Researcher: The target is a DUF3168 domain-containing protein from Lysinibacillus halotolerans: MNDKTKAYMMKVKKELVEALEKTFPNLPIYEDEVPDDETQKYDHNPYHLLVYSMGDFTKGENTSNSLTQSITIIYYSENRDDFDETIIDILGVAVNVKSITFSDCTKARARHADTNRFVDIANIELNRVVKLEYQI

The starting binder is an antibody Fv: VH: EVQLQQFGAELVKPGASVKISCKASGYNFTSSYIDWVKQSHGKSLEWIGDIDARDGTTVYNQKFKGKATLTVDKSSSTAYMELRSLTSEDTAIYYCARGFLGLLMHWGQGTSVTVSS VL: DIVMTQSPSSLSVSAGEKVTMSCKSSQSISSKRNLLGTFAWYQQKPGQPPKLLISGSSFLWSGVPDRFTGSGSGTDFTLTISSVQAEDLAVYYCQNHYNNRYTFGAGTKLELK

Here is the predicted structure of the unmutated complex.
């Protein structure tokens, strides 16, 4: 049931993740969360990673047979001079995937418990269209 | 610099309504949630609800459903909270705050609402 | 519903002393959707709004001195001030964000002798 929709959803997600992995081969990419055994490495190593999540659905604009799904990418960067440039590259990769569009990017800076460690954080919001096999 | 501007005081009578404002500057207003927090004199903080400044979608703490109504005006980058049917229990300071990843990053100075009988 | 319980309710210490305060949640805080965690500490000085200090176990936010540290996980969280200064007189609140809801502790008031 809904096999074409489900297959398309998996395809777009796979294309996004693979494009990010290809563009950033040494940047760890996690879905939803950083596993417990991975989080401890950042106690002694600089933050540089992505965490992505497939988010909420809303009704597609001007349609009865599509949804908009949010996609969140959180980018963490420590002690680097390319924060904005890397955000631009992430956006370029993401919007090149069919049906993915940019919504917003907000930035913050926190300091790790070690006072010499600043972490830059970008919350990147994207949307994608999910075409349904039924009317809503 | 991110700023959330609130006006300092409202004196109102029991049974009335009040609408307080929170004007945002220094960021793209439609990119964030605005959260509202109640603080009764010298007491803990209570989350009232939030509003997505983009489309006006709201989530309320069940305790404040029917008491508070959250709205936004995108053209003026201003969030509003209306409190209705005021009683002495509504006497408090009301803060607006900008949410980021489940954190309240930037806070307004608060609006003191005093309900006098 | 998650209940956040802070202790002690107040502390009175001399300048330069180390201070530790705790926050317990009624349920394990296990969501790791963001690496910063869903737990936070806020400082509220007299006459001022709350200010975000720490999120998760160890991130200090803008303008927070390095004498503040956070620790803990699961249900038990601790805020430590290594050498208290006069400007640290405040009420400290812990906070959880879970299921799109914010829940605060009752606060710990820090006073100087």
């Amino acid at each position: 049931m809904n096999d074409k929709t489900k297959a398309y959803m998996m395809k777009v997600k796979k294309e996004l993740v693979e494009a990010l992995e290809k563009t950033f081969p040494n940047l760890p990419i996690y879905e939803d969360e950083v596993p417990d055994d991975e989080t401890q490495k950042y106690d002694h190593n600089p933050y540089h990673l992505l965490v992505y999540s497939m988010g909420d659905f809303t009704k597609g604009e001007n349609t009865s047979n599509s949804l908009t799904q949010s996609i969140t990418i959180i980018y963490y960067s420590e002690n680097r001079d390319d924060f904005d440039e890397t955000i631009i590259d992430i956006l370029g990769v993401a919007v090149n995937v069919k049906s993915i569009t940019f919504s917003d990017c907000t930035k913050a800076r926190a300091r790790h418990a070690d006072t010499n460690r600043f972490v830059d954080i970008a919350n990147i919001e994207l949307n994608r269209v999910v075409k349904l096999e039924y009317q809503i | 610099e991110v700023q959330l501007q609130q006006f300092g005081a409202e004196l109102v009578k029991p049974g009335a309504s009040v609408k307080i404002s929170c004007k945002a500057s220094g960021y793209n207003f439609t990119s964030s949630y605005i959260d509202w927090v109640k603080q009764s004199h010298g007491k803990s903080l209570e989350w009232i609800g939030d509003i997505d400044a983009r489309d006006g979608t709201t989530v309320y703490n069940q305790k404040f459903k029917g008491k508070a109504t959250l709205t936004v005006d995108k053209s003026s980058s201003t969030a509003y909270m209306e409190l209705r049917s005021l009683t002495s229990e509504d006497t408090a300071i009301y803060y607006c705050a900008r949410g980021f990843l489940g954190l309240l990053m930037h806070w307004g100075q608060g609006t003191s609402v005093t309900v006098s009988s | 519903d998650i209940v956040m319980t802070q202790s002690p309710s107040s502390l009175s210490v001399s300048a330069g002393e180390k201070v530790t305060m705790s926050c317990k949640s009624s349920q394990s805080i296990s969501s790791k959707r963001n690496l910063l965690g869903t737990f936070a500490w806020y400082q509220q000085k007299p006459g001022q709004p709350p200010k975000l200090l720490i999120s998760g176990s160890s991130f200090l936010w803008s303008g927070v001195p390095d004498r503040f540290t956070g620790s803990g996980s699961g249900t038990d969280f601790t805020l430590t001030i290594s050498s208290v200064q006069a400007e640290d007189l405040a009420v400290y609140y812990c906070q959880n964000h879970y299921n799109n809801r914010y829940t605060f502790g009752a606060g710990t008031k820090l006073e100087l002798k």

Where does it sit?

Modeller: Mostly across the target's strands. The heavy chain meets the region around S103 to A108, while the light chain covers R109 to A113, a hydrophobic patch around Y47 and Y76, and the acidic E33 and D36. Binder residues carry H: or L:, numbered sequentially along each chain, and target residues have no prefix. All structures and outcomes here are computed predictions, and real binding may differ.

Researcher: Take L:K32→Y and L:R33→Y in CDR-L1. The lysine packs against E33 and forms a salt bridge with D36, while the arginine only grazes the target. How well does this variant bind?

Modeller: Probably less well than the start, which remains the working design. No reliable pose emerges. Removing two positive charges beside an acidic stretch is a plausible cause.

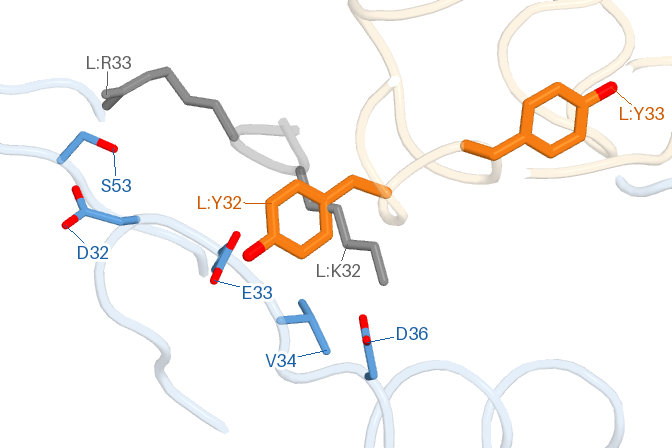
L:K32→Y and L:R33→Y overlaid on the earlier pose near D32, E33 and D36, with old side chains gray, new ones orange and target residues blue. Only one of the repeated predictions is pictured each time, with dashes for its possible hydrogen bonds; the description keeps to bonds found in a majority of the models.

Researcher: Consider L:S30→Y, L:N34→Y and L:L60→T. The serine brushes E33, and the asparagine brushes I74 and Y76. The leucine, in CDR-L2, pairs backbones with R111 and rests against R111 and A113. Is this a better binder?

Modeller: Yes, it is predicted to be far better, and becomes the working design. L:Y30 pairs backbones with D36, L:Y34 lies against I74, and L:T60 adds hydrogen bonds to R111. Heavy-chain contacts shift too. A ring suits the nonpolar I74 and a hydroxyl suits arginine, but no swap can take sole credit.

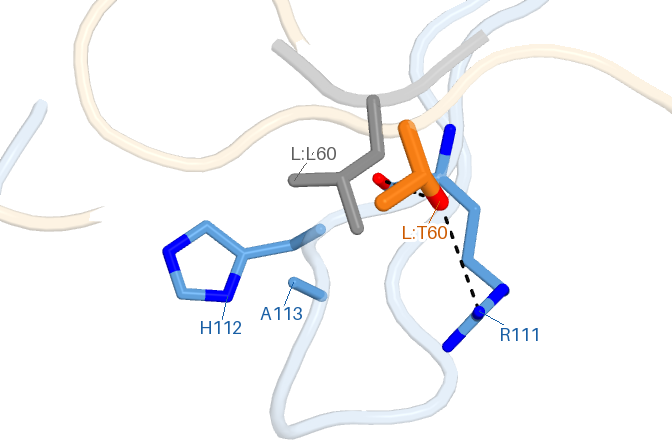
L:L60→T beside R111, H112 and A113.

Researcher: What about H:S31→I with L:S31→T? The heavy-chain serine hydrogen-bonds to T106, and the light-chain one to E33. Tighter or looser?

Modeller: Much looser, by prediction, with no dependable pose, so neither swap stays. Isoleucine lacks the hydroxyl, and both replacements branch near the backbone, which may crowd these polar contacts.

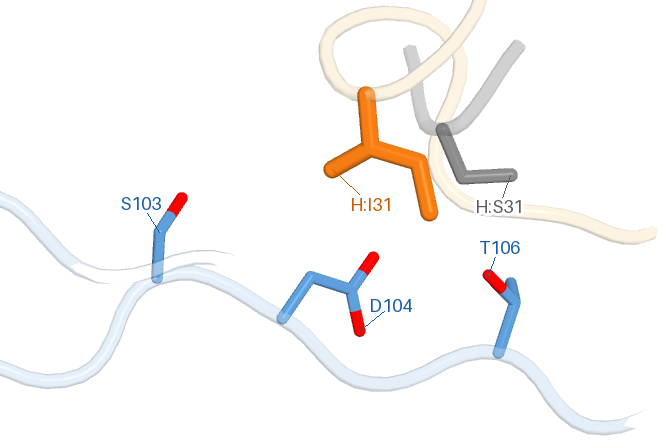
H:S31→I near S103, D104 and T106.

Researcher: Now H:F100→V and L:F59→M. The first ring, in CDR-H3, rests on T106 and N123. The second, in CDR-L2, touches Y47, A110 to H112 and V119. What happens to binding?

Modeller: It probably deteriorates sharply, and the pair is dropped. The placement becomes uncertain, perhaps because neither short valine nor flexible methionine supplies a ring's broad face.

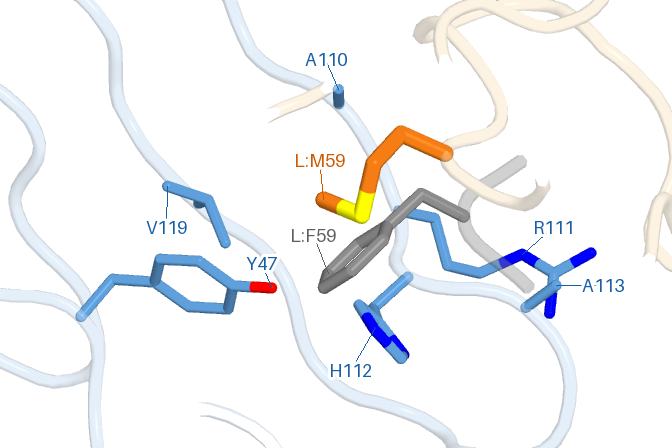
L:F59→M among Y47, A110, R111, H112 and V119.

Researcher: L:Y34→N and L:T60→L restore two starting residues, replacing the ring on I74 and the threonine bonded to R111. How does that version bind?

Modeller: Probably far less well, with no convincing pose, so the working design stands. L:Y30 is still present, which suggests that the earlier gain needs at least one of the other two swaps.

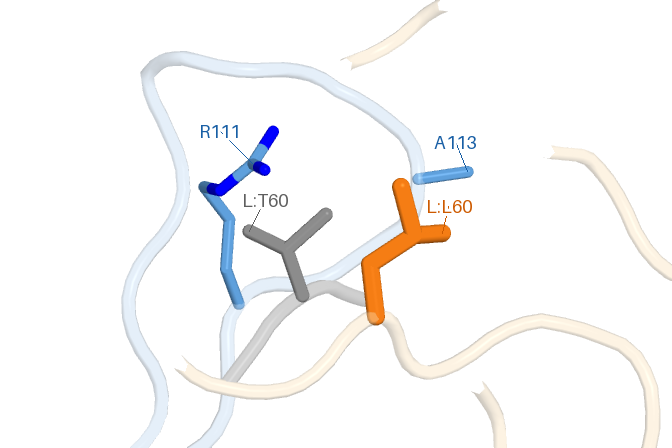
L:T60→L beside R111 and A113.

Researcher: Suppose L:Y34→N, at the I74 contact, comes with H:I34→M, in CDR-H1, where the isoleucine has no steady contact. Does that beat the working design?

Modeller: No, it is predicted to be far poorer, and is set aside. Its pose is unresolved even with L:T60 present. That points to L:Y34 mattering, though the methionine could also disturb the heavy chain.

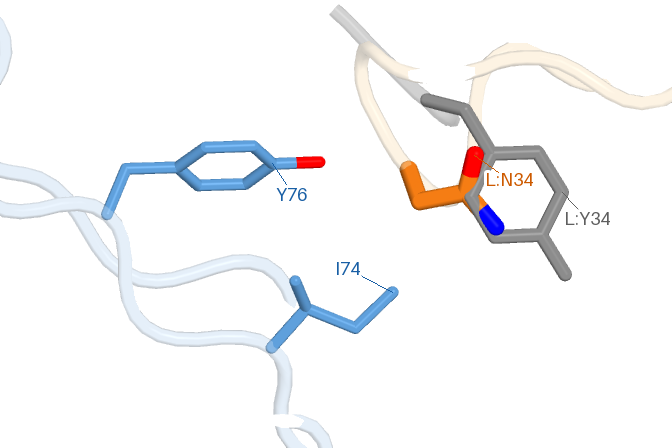
L:Y34→N near I74 and Y76.

Researcher: Take H:L101→S and L:F59→W. The leucine leans on I121, and the phenylalanine sits among Y47, A110 to H112 and V119. Tighter or looser?

Modeller: Tighter in the prediction, and both swaps carry forward. L:W59 keeps the same neighbours, possibly covering them more fully, while H:S101 hardly reaches I121. H:N28 gains hydrogen bonds to S103 and D104. The H:S31 bond to T106 and an H:R54 salt bridge with E125 disappear, as does a like-charge approach of H:D55 to D56. Either swap could drive the gain.

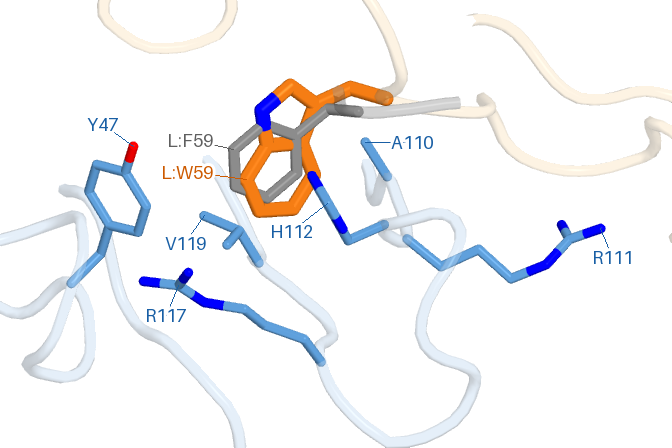
L:F59→W among Y47, R111, H112, R117 and V119.

Researcher: Then there is H:N28→Y with L:K32→Y. The asparagine bonds to S103 and D104, and the lysine touches E33, pairs backbones with V34 and bridges to D36. What happens to binding?

Modeller: It probably deteriorates greatly, leaving the working design unchanged. No trustworthy pose appears. Tyrosine is unlikely to reproduce either a compact amide's bonds or a salt bridge, and both variants carrying L:Y32 fare worse.

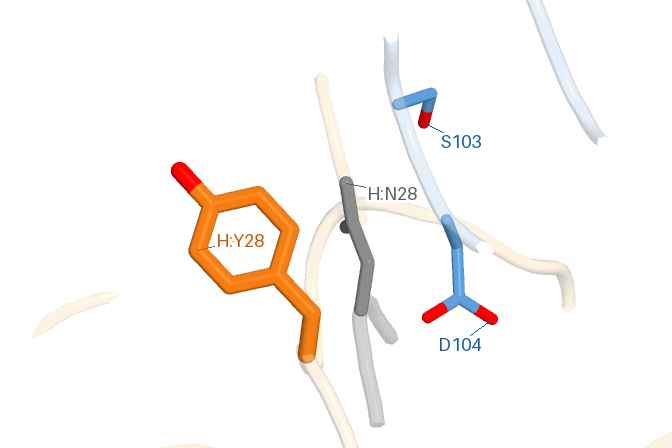
H:N28→Y beside S103 and D104.

Researcher: Consider L:T60→L and L:W61→L. The threonine lies against R111 and pairs with its backbone, while the tryptophan spans A108 to A110 and I121. How well does this bind?

Modeller: Probably far less well, so it is not kept. L:L60 preserves the R111 contacts, but L:L61 merely grazes R109. H:M105 leaves A108 and L:L36 leaves V119, and new heavy-chain hydrogen bonds to T106 and N123 apparently cannot compensate. Losing the tryptophan's surface is the likelier cause.

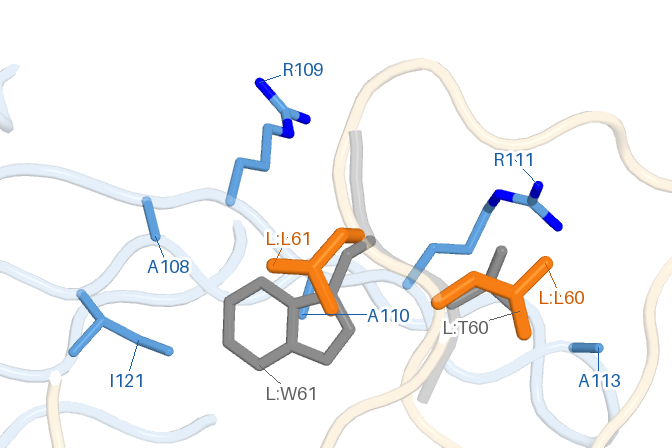
L:T60→L and L:W61→L along A108 to R111, with A113 and I121.

Researcher: What of H:Y27→R, H:S31→T and H:F100→Y? The tyrosine skims D104 and T106, the serine touches D104 and E125, and the phenylalanine covers T106 to A108, I121 and N123. Is this the better binder?

Modeller: No, it is expected to be much poorer, and all three are discarded. There is no firm pose to explain it. An extra hydroxyl at H:100 or methyl at H:31 might not fit, and the arginine might unsettle CDR-H1.

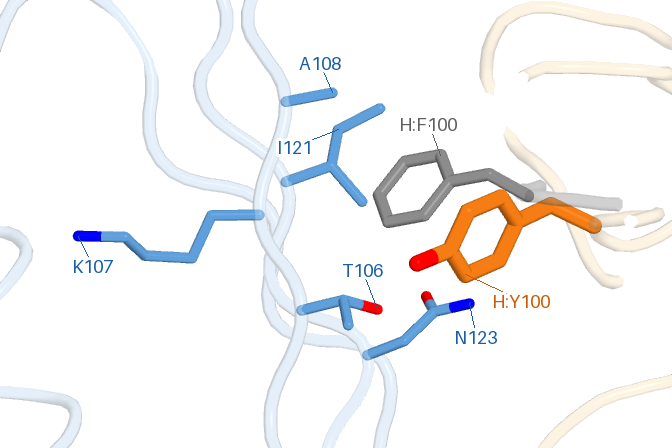
H:F100→Y overlaid on the earlier pose near T106, A108, I121 and N123.

Researcher: Now H:Y33→N and H:D55→S. The tyrosine just reaches D56, and the aspartate, in CDR-H2, rests against T58. Tighter or looser?

Modeller: Predicted to be tighter, making this the working design. H:N33 has no steady contact, H:S55 still meets T58, and H:R54 gains a hydrogen bond to T58. Less bulk or less negative charge around D56 may let the loop settle, but the effects cannot be separated.

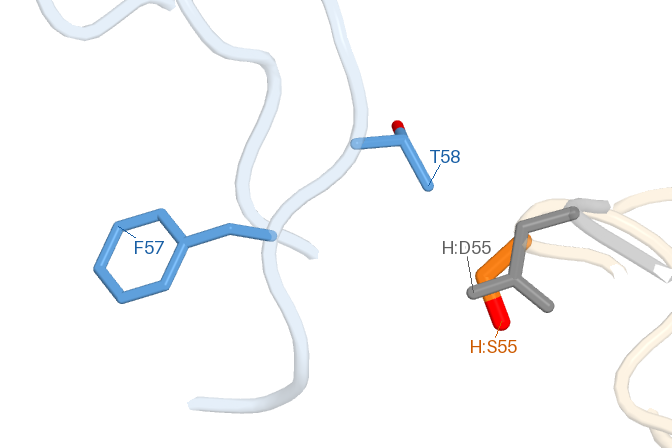
H:D55→S beside F57 and T58.

Researcher: Take H:S55→A, at that T58 contact, with L:L36→R, where the leucine nestles against Y47, V119 and I121. What happens to binding?

Modeller: It probably falls steeply, so both residues stay as they are. The pose is uncertain. Burying a charge among hydrophobic side chains looks costly, although losing the serine hydroxyl may contribute.

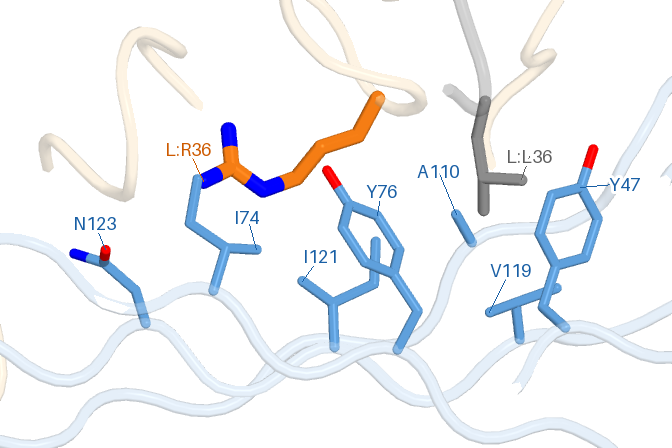
L:L36→R among Y47, Y76, V119 and I121.

Researcher: Consider H:N28→H, L:L35→I and L:W59→H. The asparagine bonds to S103 and D104. The leucine sits among V34, Y47, L49 and Y76, and the tryptophan's neighbours include Y47, H112, R117 and V119. How well does this bind?

Modeller: Probably far less well, with no credible pose, and it is not adopted. Histidine is smaller and more polar than tryptophan and bonds at different angles from asparagine, while isoleucine branches earlier than leucine. Any of these could spoil the fit.

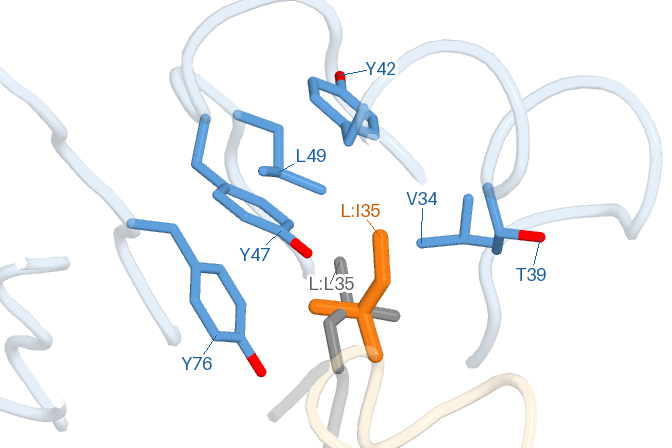
L:L35→I among V34, Y47, L49 and Y76.

Researcher: And H:S31→Y, L:L35→Y and L:S58→T? The first serine touches D104 and E125, the leucine occupies that same hydrophobic patch, and the second serine hydrogen-bonds to H112. Is this a better binder?

Modeller: No, it is modelled as far poorer, and the working design holds. No clear pose forms. Each swap adds bulk at an existing contact, so crowding is a reasonable guess.

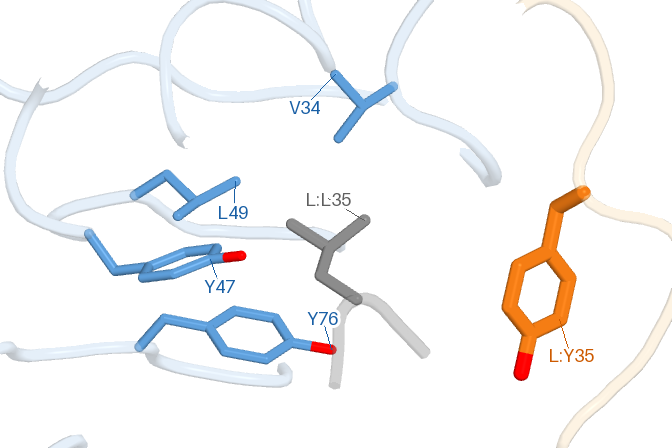
L:L35→Y overlaid on the earlier pose among V34, Y47, L49 and Y76.

Researcher: Take H:F100→R and L:T60→S. The ring covers T106 to A108, I121 and N123, and the threonine lies along R111. Tighter or looser?

Modeller: Much looser, by prediction, without a reliable pose, so neither is kept. Arginine puts a charge against A108 and I121, and serine gives up a methyl group. Valine, tyrosine and arginine at H:100 all appear in poorer variants, suggesting that phenylalanine fits particularly well, though none comes alone.

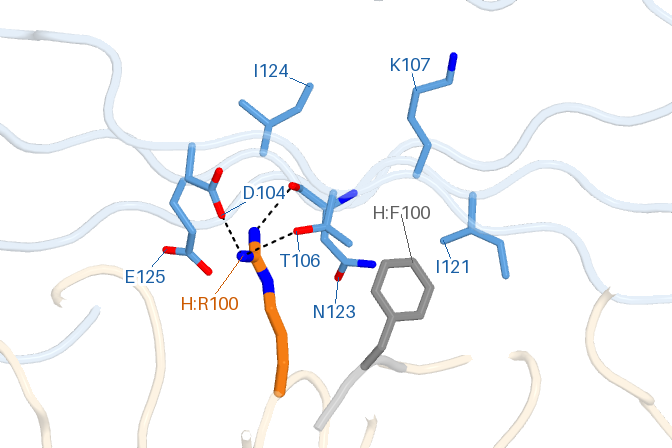
H:F100→R near D104, T106, I121, N123 and E125.

Researcher: Which design comes out best overall?

Modeller: The one carrying H:Y33→N, H:D55→S, H:L101→S, L:S30→Y, L:N34→Y, L:F59→W and L:L60→T. It has a confident modelled interface and is predicted to bind far better than the start.

Its sequence is: VH: EVQLQQFGAELVKPGASVKISCKASGYNFTSSNIDWVKQSHGKSLEWIGDIDARSGTTVYNQKFKGKATLTVDKSSSTAYMELRSLTSEDTAIYYCARGFSGLLMHWGQGTSVTVSS VL: DIVMTQSPSSLSVSAGEKVTMSCKSSQSIYSKRYLLGTFAWYQQKPGQPPKLLISGSSWTWSGVPDRFTGSGSGTDFTLTISSVQAEDLAVYYCQNHYNNRYTFGAGTKLELK

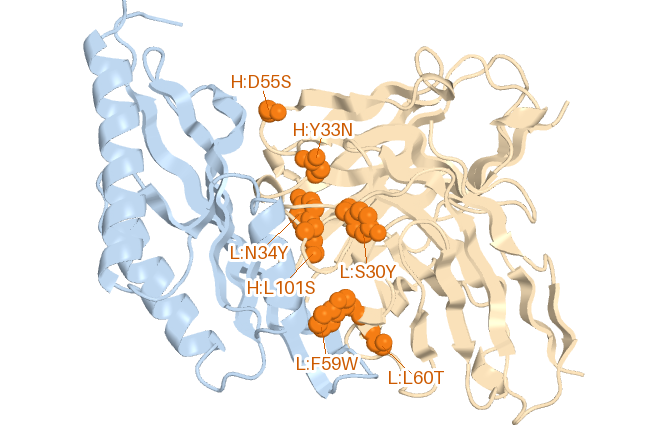
The final complex, with the target pale blue, the binder pale orange and side chains that differ from the start as orange spheres.

Researcher: What does this target want from a binder?

Modeller: The predictions favor aromatic coverage of its strands: H:F100 over A108 and I121, L:Y34 on I74, L:W59 by Y47 and H112, and L:W61 along A108 to A110. The leucines L:L35 and L:L36 suit the hydrophobic patch around Y47.

Polar contacts surround that core. L:K32 complements E33 and D36, H:R98 pairs with D104, and L:D66 with R111. Compact polar residues suit H:N28 at S103, H:S31 at D104, H:S55 at T58 and L:S58 at H112, while L:T60 and L:S62 pair backbones with R111 and R109.

The predictions argue against shrinking the central rings, placing charges on hydrophobic patches, removing the lysine by D36 or enlarging the small contact residues. Because every variant combines swaps, these preferences are less certain for any single position.